# Substitutions in a minibinder against SH3 domain-binding glutamic acid-rich protein

The target is SH3 domain-binding glutamic acid-rich protein from Autobranchia.

Target sequence: MVIKVYISSVTGNSKMRKQQQHVQSTLESFKIDFENIDISCPNNEEDKKFMRANSKTPEGSTVPLPPQIFNEEEYCGDYEDFDLNVEDNLLYEFLKMAPQKKTSEASVTVTGEKPVEEGNENKEESKGEEGGETTE

Starting binder: NSERREEKIRRLKEFMGEESFEIAENYLLELYEFYKKEGLSIDEIINVILEYQFKDLFAMDYGTDFDKEENKELKELVREWIKDFVERQQ

All structures and binding changes here are computed, not measured, and reflect how a structure prediction model rates each variant's interface.

## Trial 1: F34→Y + Y52→K

With F34→Y + Y52→K, predicted affinity is higher, and the variant becomes the parent. Binder Y34 rests against target P42 and N43, as phenylalanine did. On helix 3, K52 replaces a hydrogen bond to target E45 with a salt bridge, and its backbone bonds to target K48. Charge pairing plausibly helps despite nearby target K49, though neither substitution is tested alone. Elsewhere, binder Y35 gains contact with target P42, while binder E19 loses its salt bridge to target R17.

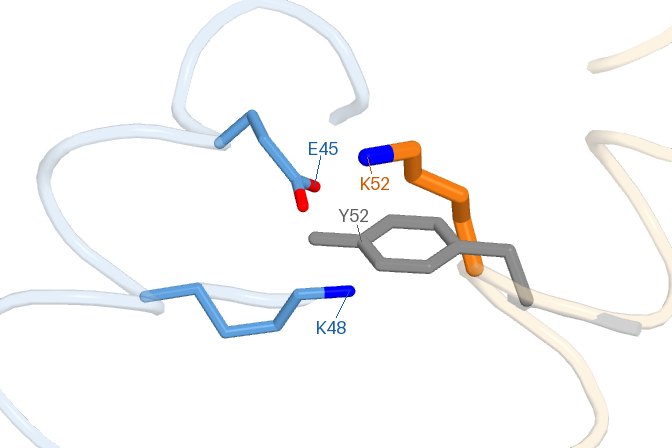
Y52→K beside target E45 and K48, with the old side chain gray, the new one orange and target residues blue. In every panel, a dashed line is a polar contact in that particular model; only those that persist from model to model count as bonds in the text.

## Trial 2: K52→E + D61→A

K52→E + D61→A is expected to be a much weaker binder. Glutamate puts like charge beside target E45, where lysine formed a salt bridge. Binder D61, also on helix 3, hydrogen-bonds to target T11 and the G12 backbone, whereas alanine only grazes G12. Either loss could explain the drop.

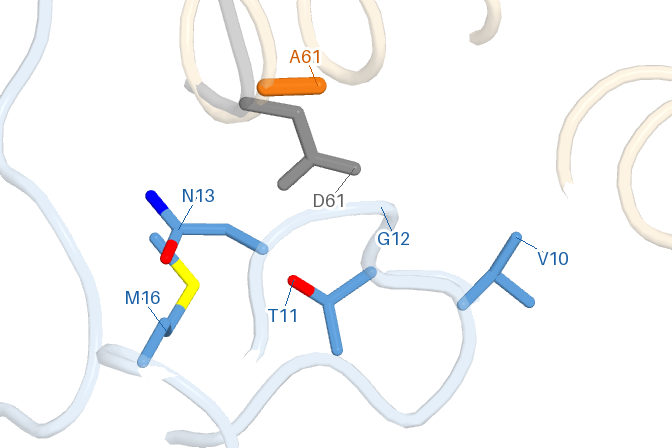
D61→A with target V10, T11, G12, N13 and M16.

## Trial 3: I23→E + Y27→K

The helix 2 pair I23→E + Y27→K ranks far lower. Binder E23 gives up packing on target V10 for a salt bridge with R17. Binder K27 still touches target V10 and S40, bonds to S40 and pairs with D38, but loses tyrosine's bond to the S40 backbone. The new ion pairs apparently cannot replace nonpolar cover over the valine.

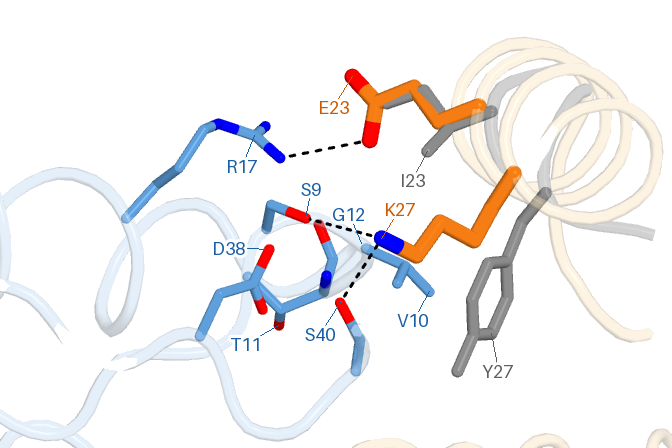
Y27→K and I23→E near target V10, R17, D38 and S40.

## Trial 4: S20→Y + L31→I

Predicted binding is weaker for S20→Y + L31→I. Binder S20 hydrogen-bonds to the target G12 backbone, while tyrosine instead lies against T11 and G12. Binder I31 keeps leucine's contact with target P42, but binder I23 leaves target V10. The bulky ring may hinder helix 2 from settling against this loop.

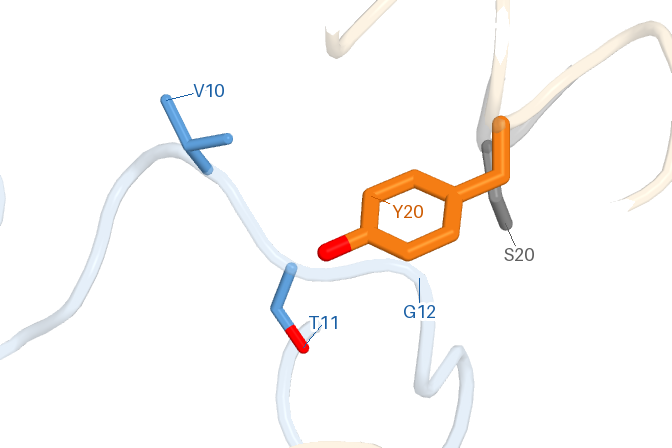
S20→Y beside target V10, T11 and G12.

## Trial 5: E19→S + D61→N

By the model, E19→S + D61→N is far less likely to bind. Binder E19 only brushes target R17 in this parent, so serine removes little visible contact. Binder N61 keeps the hydrogen bond to target T11 but loses the packing there and the bond to the G12 backbone. This suggests that a neutral amide is a poor substitute for the carboxylate.

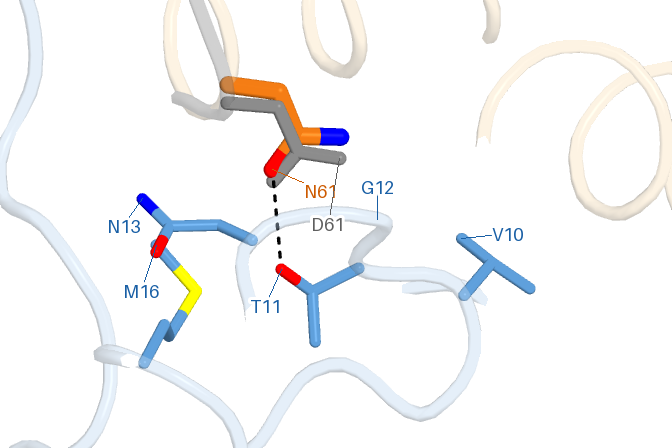
D61→N with target residues V10 to N13 and M16.

## Trial 6: A59→V + M60→L

A59→V + M60→L leaves predicted affinity about the same, and the parent is retained. Valine meets target V63, as alanine did. Binder M60 nestles against target I39, L65 and P66, while leucine touches these and their neighbours only lightly. Binder E19 regains its salt bridge with target R17. This nonpolar patch seems to tolerate modest changes in shape.

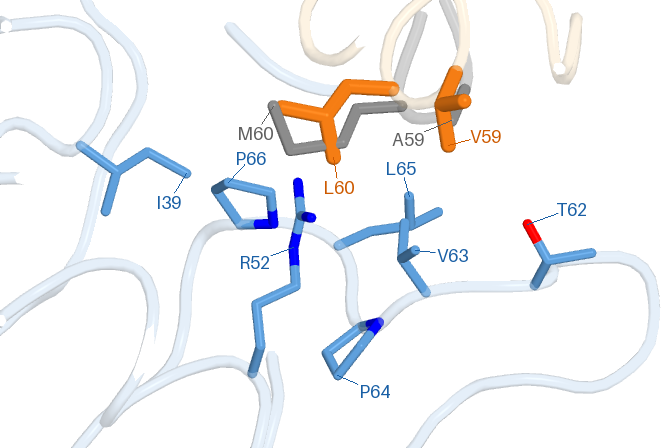
M60→L and A59→V among target I39, R52 and T62 to P66.

## Trial 7: Q53→L + A59→P

Q53→L + A59→P ranks far lower, and the model cannot place the binder with confidence. In the parent, binder Q53 skims target S40, P42 and E45, and binder A59 contacts target V63. Proline lacks a backbone NH and may disrupt helix 3, but there are no reliable new contacts to test that inference.

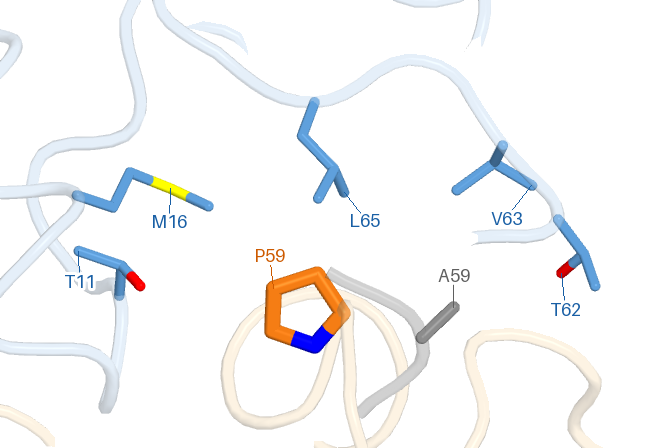
A59→P near target T11, M16, T62, V63 and L65.

## Trial 8: S20→A + Y35→R

S20→A + Y35→R is expected to be a stronger binder and is carried forward as the parent. Alanine trades serine's hydrogen bond for packing against target G12. Binder R35 makes only slight contact with target P42, where tyrosine packed. A small, helix-favoring residue may suit the close approach to glycine, but the contacts do not clearly explain the gain or assign it to either substitution.

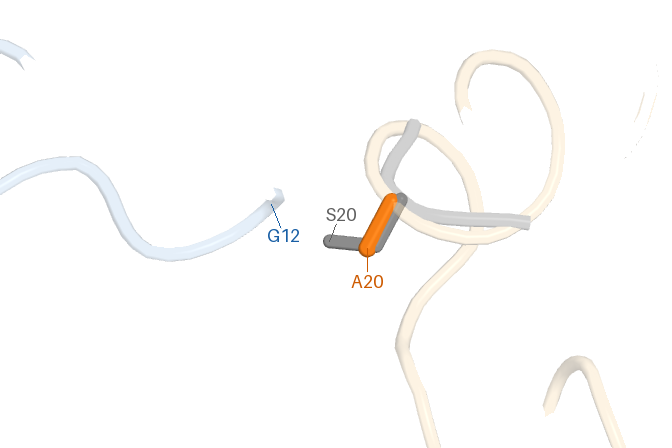
S20→A beside target G12, with the old binder laid onto the new pose.

## Trial 9: N26→L + Y34→Q

Predicted affinity is lower with N26→L + Y34→Q. Neither residue at binder position 26 holds a contact with the target. Binder Q34 still reaches target P42 but no longer N43, suggesting that a broad aromatic ring covers this loop better.

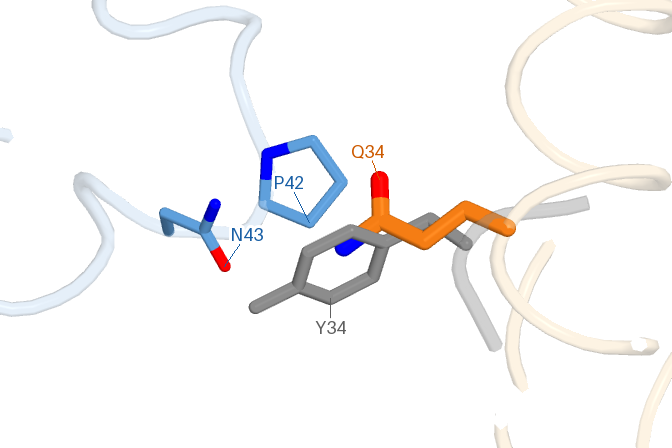
Y34→Q beside target P42 and N43.

## Trial 10: E19→L + Y34→S

For E19→L + Y34→S, predicted binding is much weaker. Leucine removes the salt bridge that binder E19 makes with target R17 in the current parent, and serine reaches neither target P42 nor N43. The pose shifts, and binder L57 loses its packing on target V10. Losing holds at both ends of helix 2 may account for the movement.

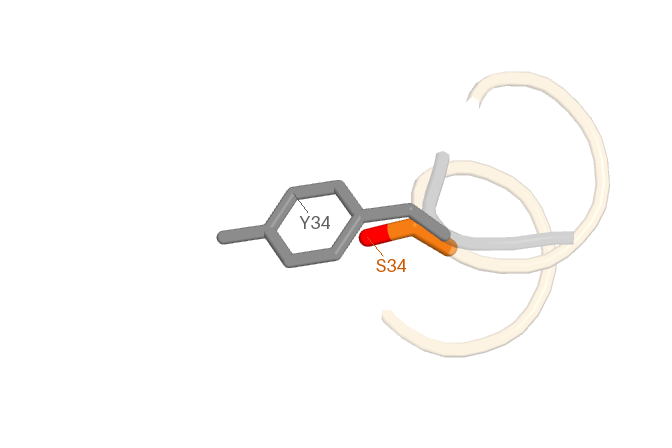
Y34→S, with the old binder laid onto the new pose and no target residue close enough to be drawn.

## Trial 11: Y27→F + D61→V

Y27→F + D61→V makes the design far less likely to bind, by the model. Binder F27 still lies on target V10 and S40 but lacks the hydroxyl for bonding to the S40 backbone. Binder V61 touches target T11 without bonding to it or to G12. Packing survives at both sites, so the missing hydrogen bonds are the likely cost.

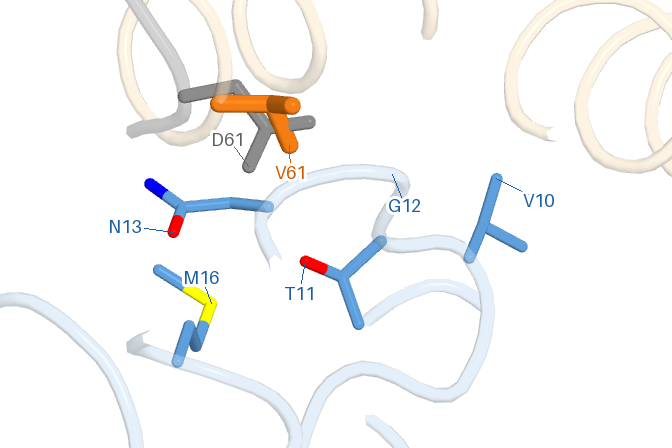
D61→V with target residues V10 to N13 and M16.

## Trial 12: D56→E + D61→E

Lengthening two acids with D56→E + D61→E gives lower predicted affinity. Binder E56 preserves the salt bridges to target K48 and R52. Binder E61 keeps aspartate's contacts and adds a bond to the target N13 backbone. However, binder A20 loses contact with target G12, and binder L57 with target V10, so the extra length may loosen the surrounding fit.

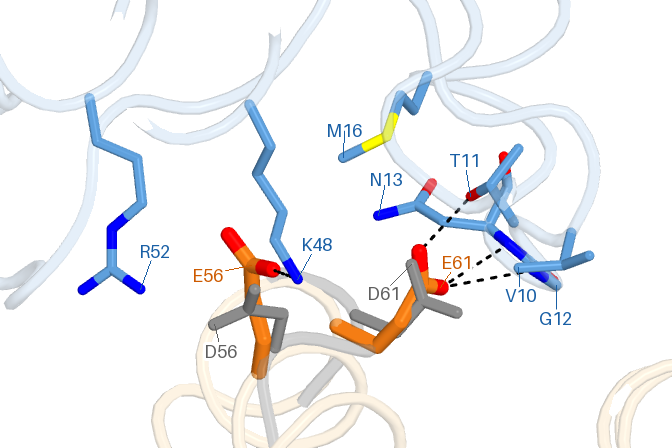
D61→E and D56→E with target V10 to N13, M16, K48 and R52.

## Trial 13: E30→I + M60→R

E30→I + M60→R is expected to be a far weaker binder. Binder position 30 has no lasting target contact before or after. Binder R60 retains packing on target L65 and P66 and bonds to S8 and the V10 backbone, but loses I39. Binder I23 and L57 both leave target V10. A charged group probably fits poorly in this largely nonpolar site.

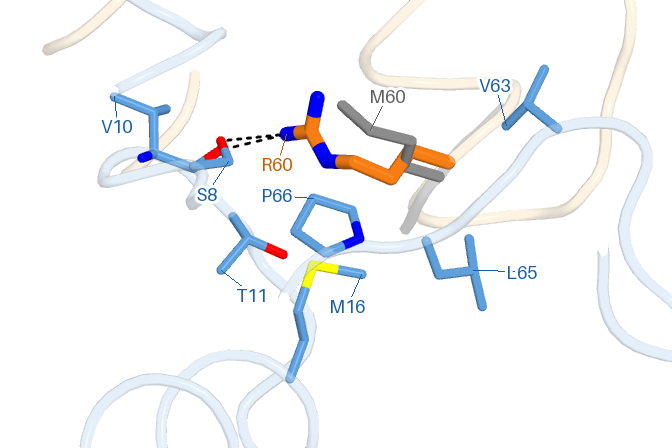
M60→R among target residues including S8, V10, L65 and P66.

## Trial 14: E30→D + D61→S

E30→D + D61→S ranks well below the parent, a large drop. Binder position 30 again makes no persistent contact. Binder S61 bonds to the target G12 backbone but loses T11, and binder A20 comes away from G12. Serine appears too short to engage both loop residues as aspartate does.

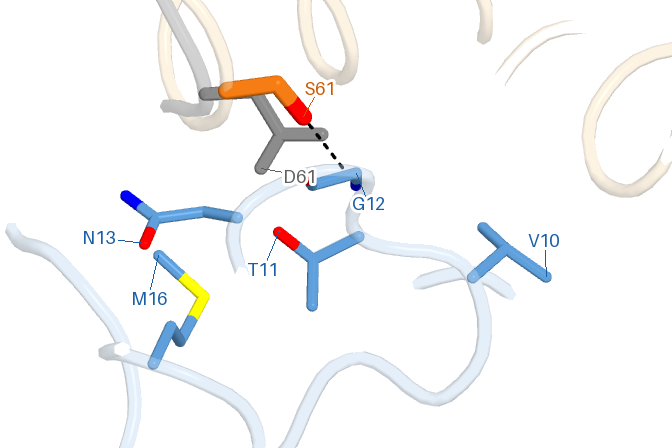
D61→S with target residues V10 to N13 and M16.

## Trial 15: E25→Q + L29→K

Predicted binding is essentially unchanged by E25→Q + L29→K, and the parent stays. Neither helix 2 position contacts the target consistently in either design, which probably explains the tolerance.

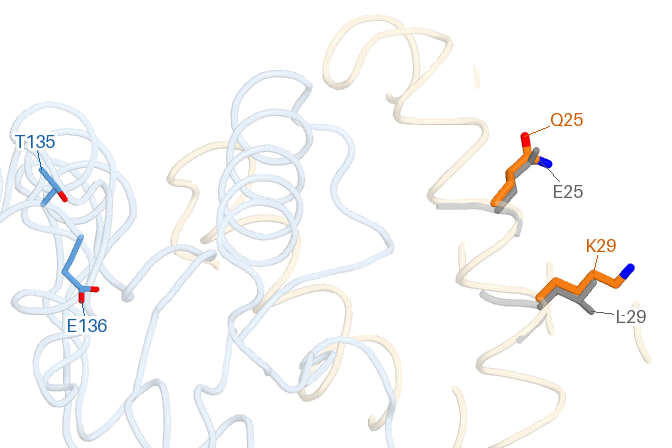
L29→K and E25→Q with target T135 and E136.

## Trial 16: I23→Q + L57→Q

With I23→Q + L57→Q, the design is less likely to bind, by the model. Both original residues pack against target V10. Binder Q23 leaves it and only grazes target T11, G12 and R17, while binder Q57 stays on it and bonds to target S8. Binder A20 also loses target G12, and binder D56 its salt bridge to target K48. As in trial 3, polar residues seem ill suited to the valine's surroundings.

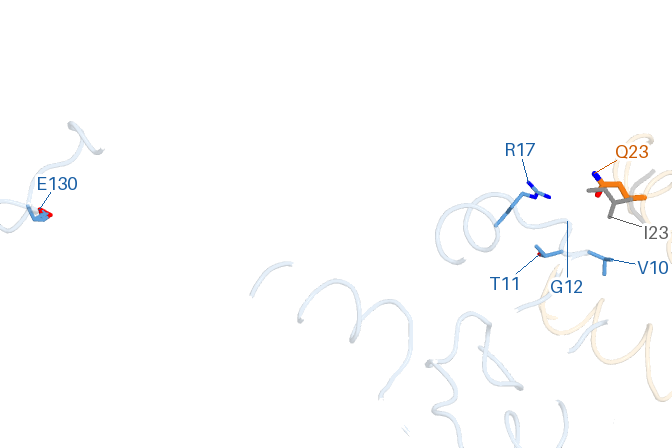
I23→Q near target V10, T11, G12, R17 and E130.

## Final design

The best design comes from trial 8 and carries S20→A + F34→Y + Y35→R + Y52→K. It ranks higher than the start, and its predicted interface is confident.

Final binder: NSERREEKIRRLKEFMGEEAFEIAENYLLELYEYRKKEGLSIDEIINVILEKQFKDLFAMDYGTDFDKEENKELKELVREWIKDFVERQQ

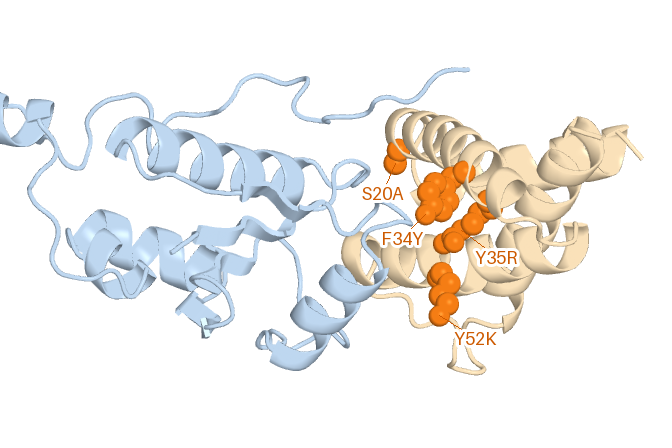
The final complex, with the target pale blue, the binder pale orange and side chains that differ from the start as orange spheres.

## What the target wants from a binder

Because substitutions come in pairs, preferences at single positions are inferences. At the target's V10–G12 loop, the predictions favor aspartate at binder position 61, bonding to both T11 and the G12 backbone. Every variant replacing it ranks lower, with the smallest drop for the one carrying glutamate. They also favor a small residue at binder position 20 and nonpolar I23 and L57 around target V10, joined by Y27, which bonds to the target S40 backbone.

Elsewhere, the favored binder covers target P42 with L31 and an aromatic residue at 34, and meets target V63, I39, L65 and P66 with nonpolar residues at 59 and 60. Its charges complement the target's: K52 faces target E45, D56 faces target K48 and R52, and E19 faces target R17.

The predictions argue against proline at binder position 59, arginine at 60, an acid at 52, bulk at 20 and small or polar replacements for the ring at 34. New polar contacts do not appear to repay lost packing around target V10.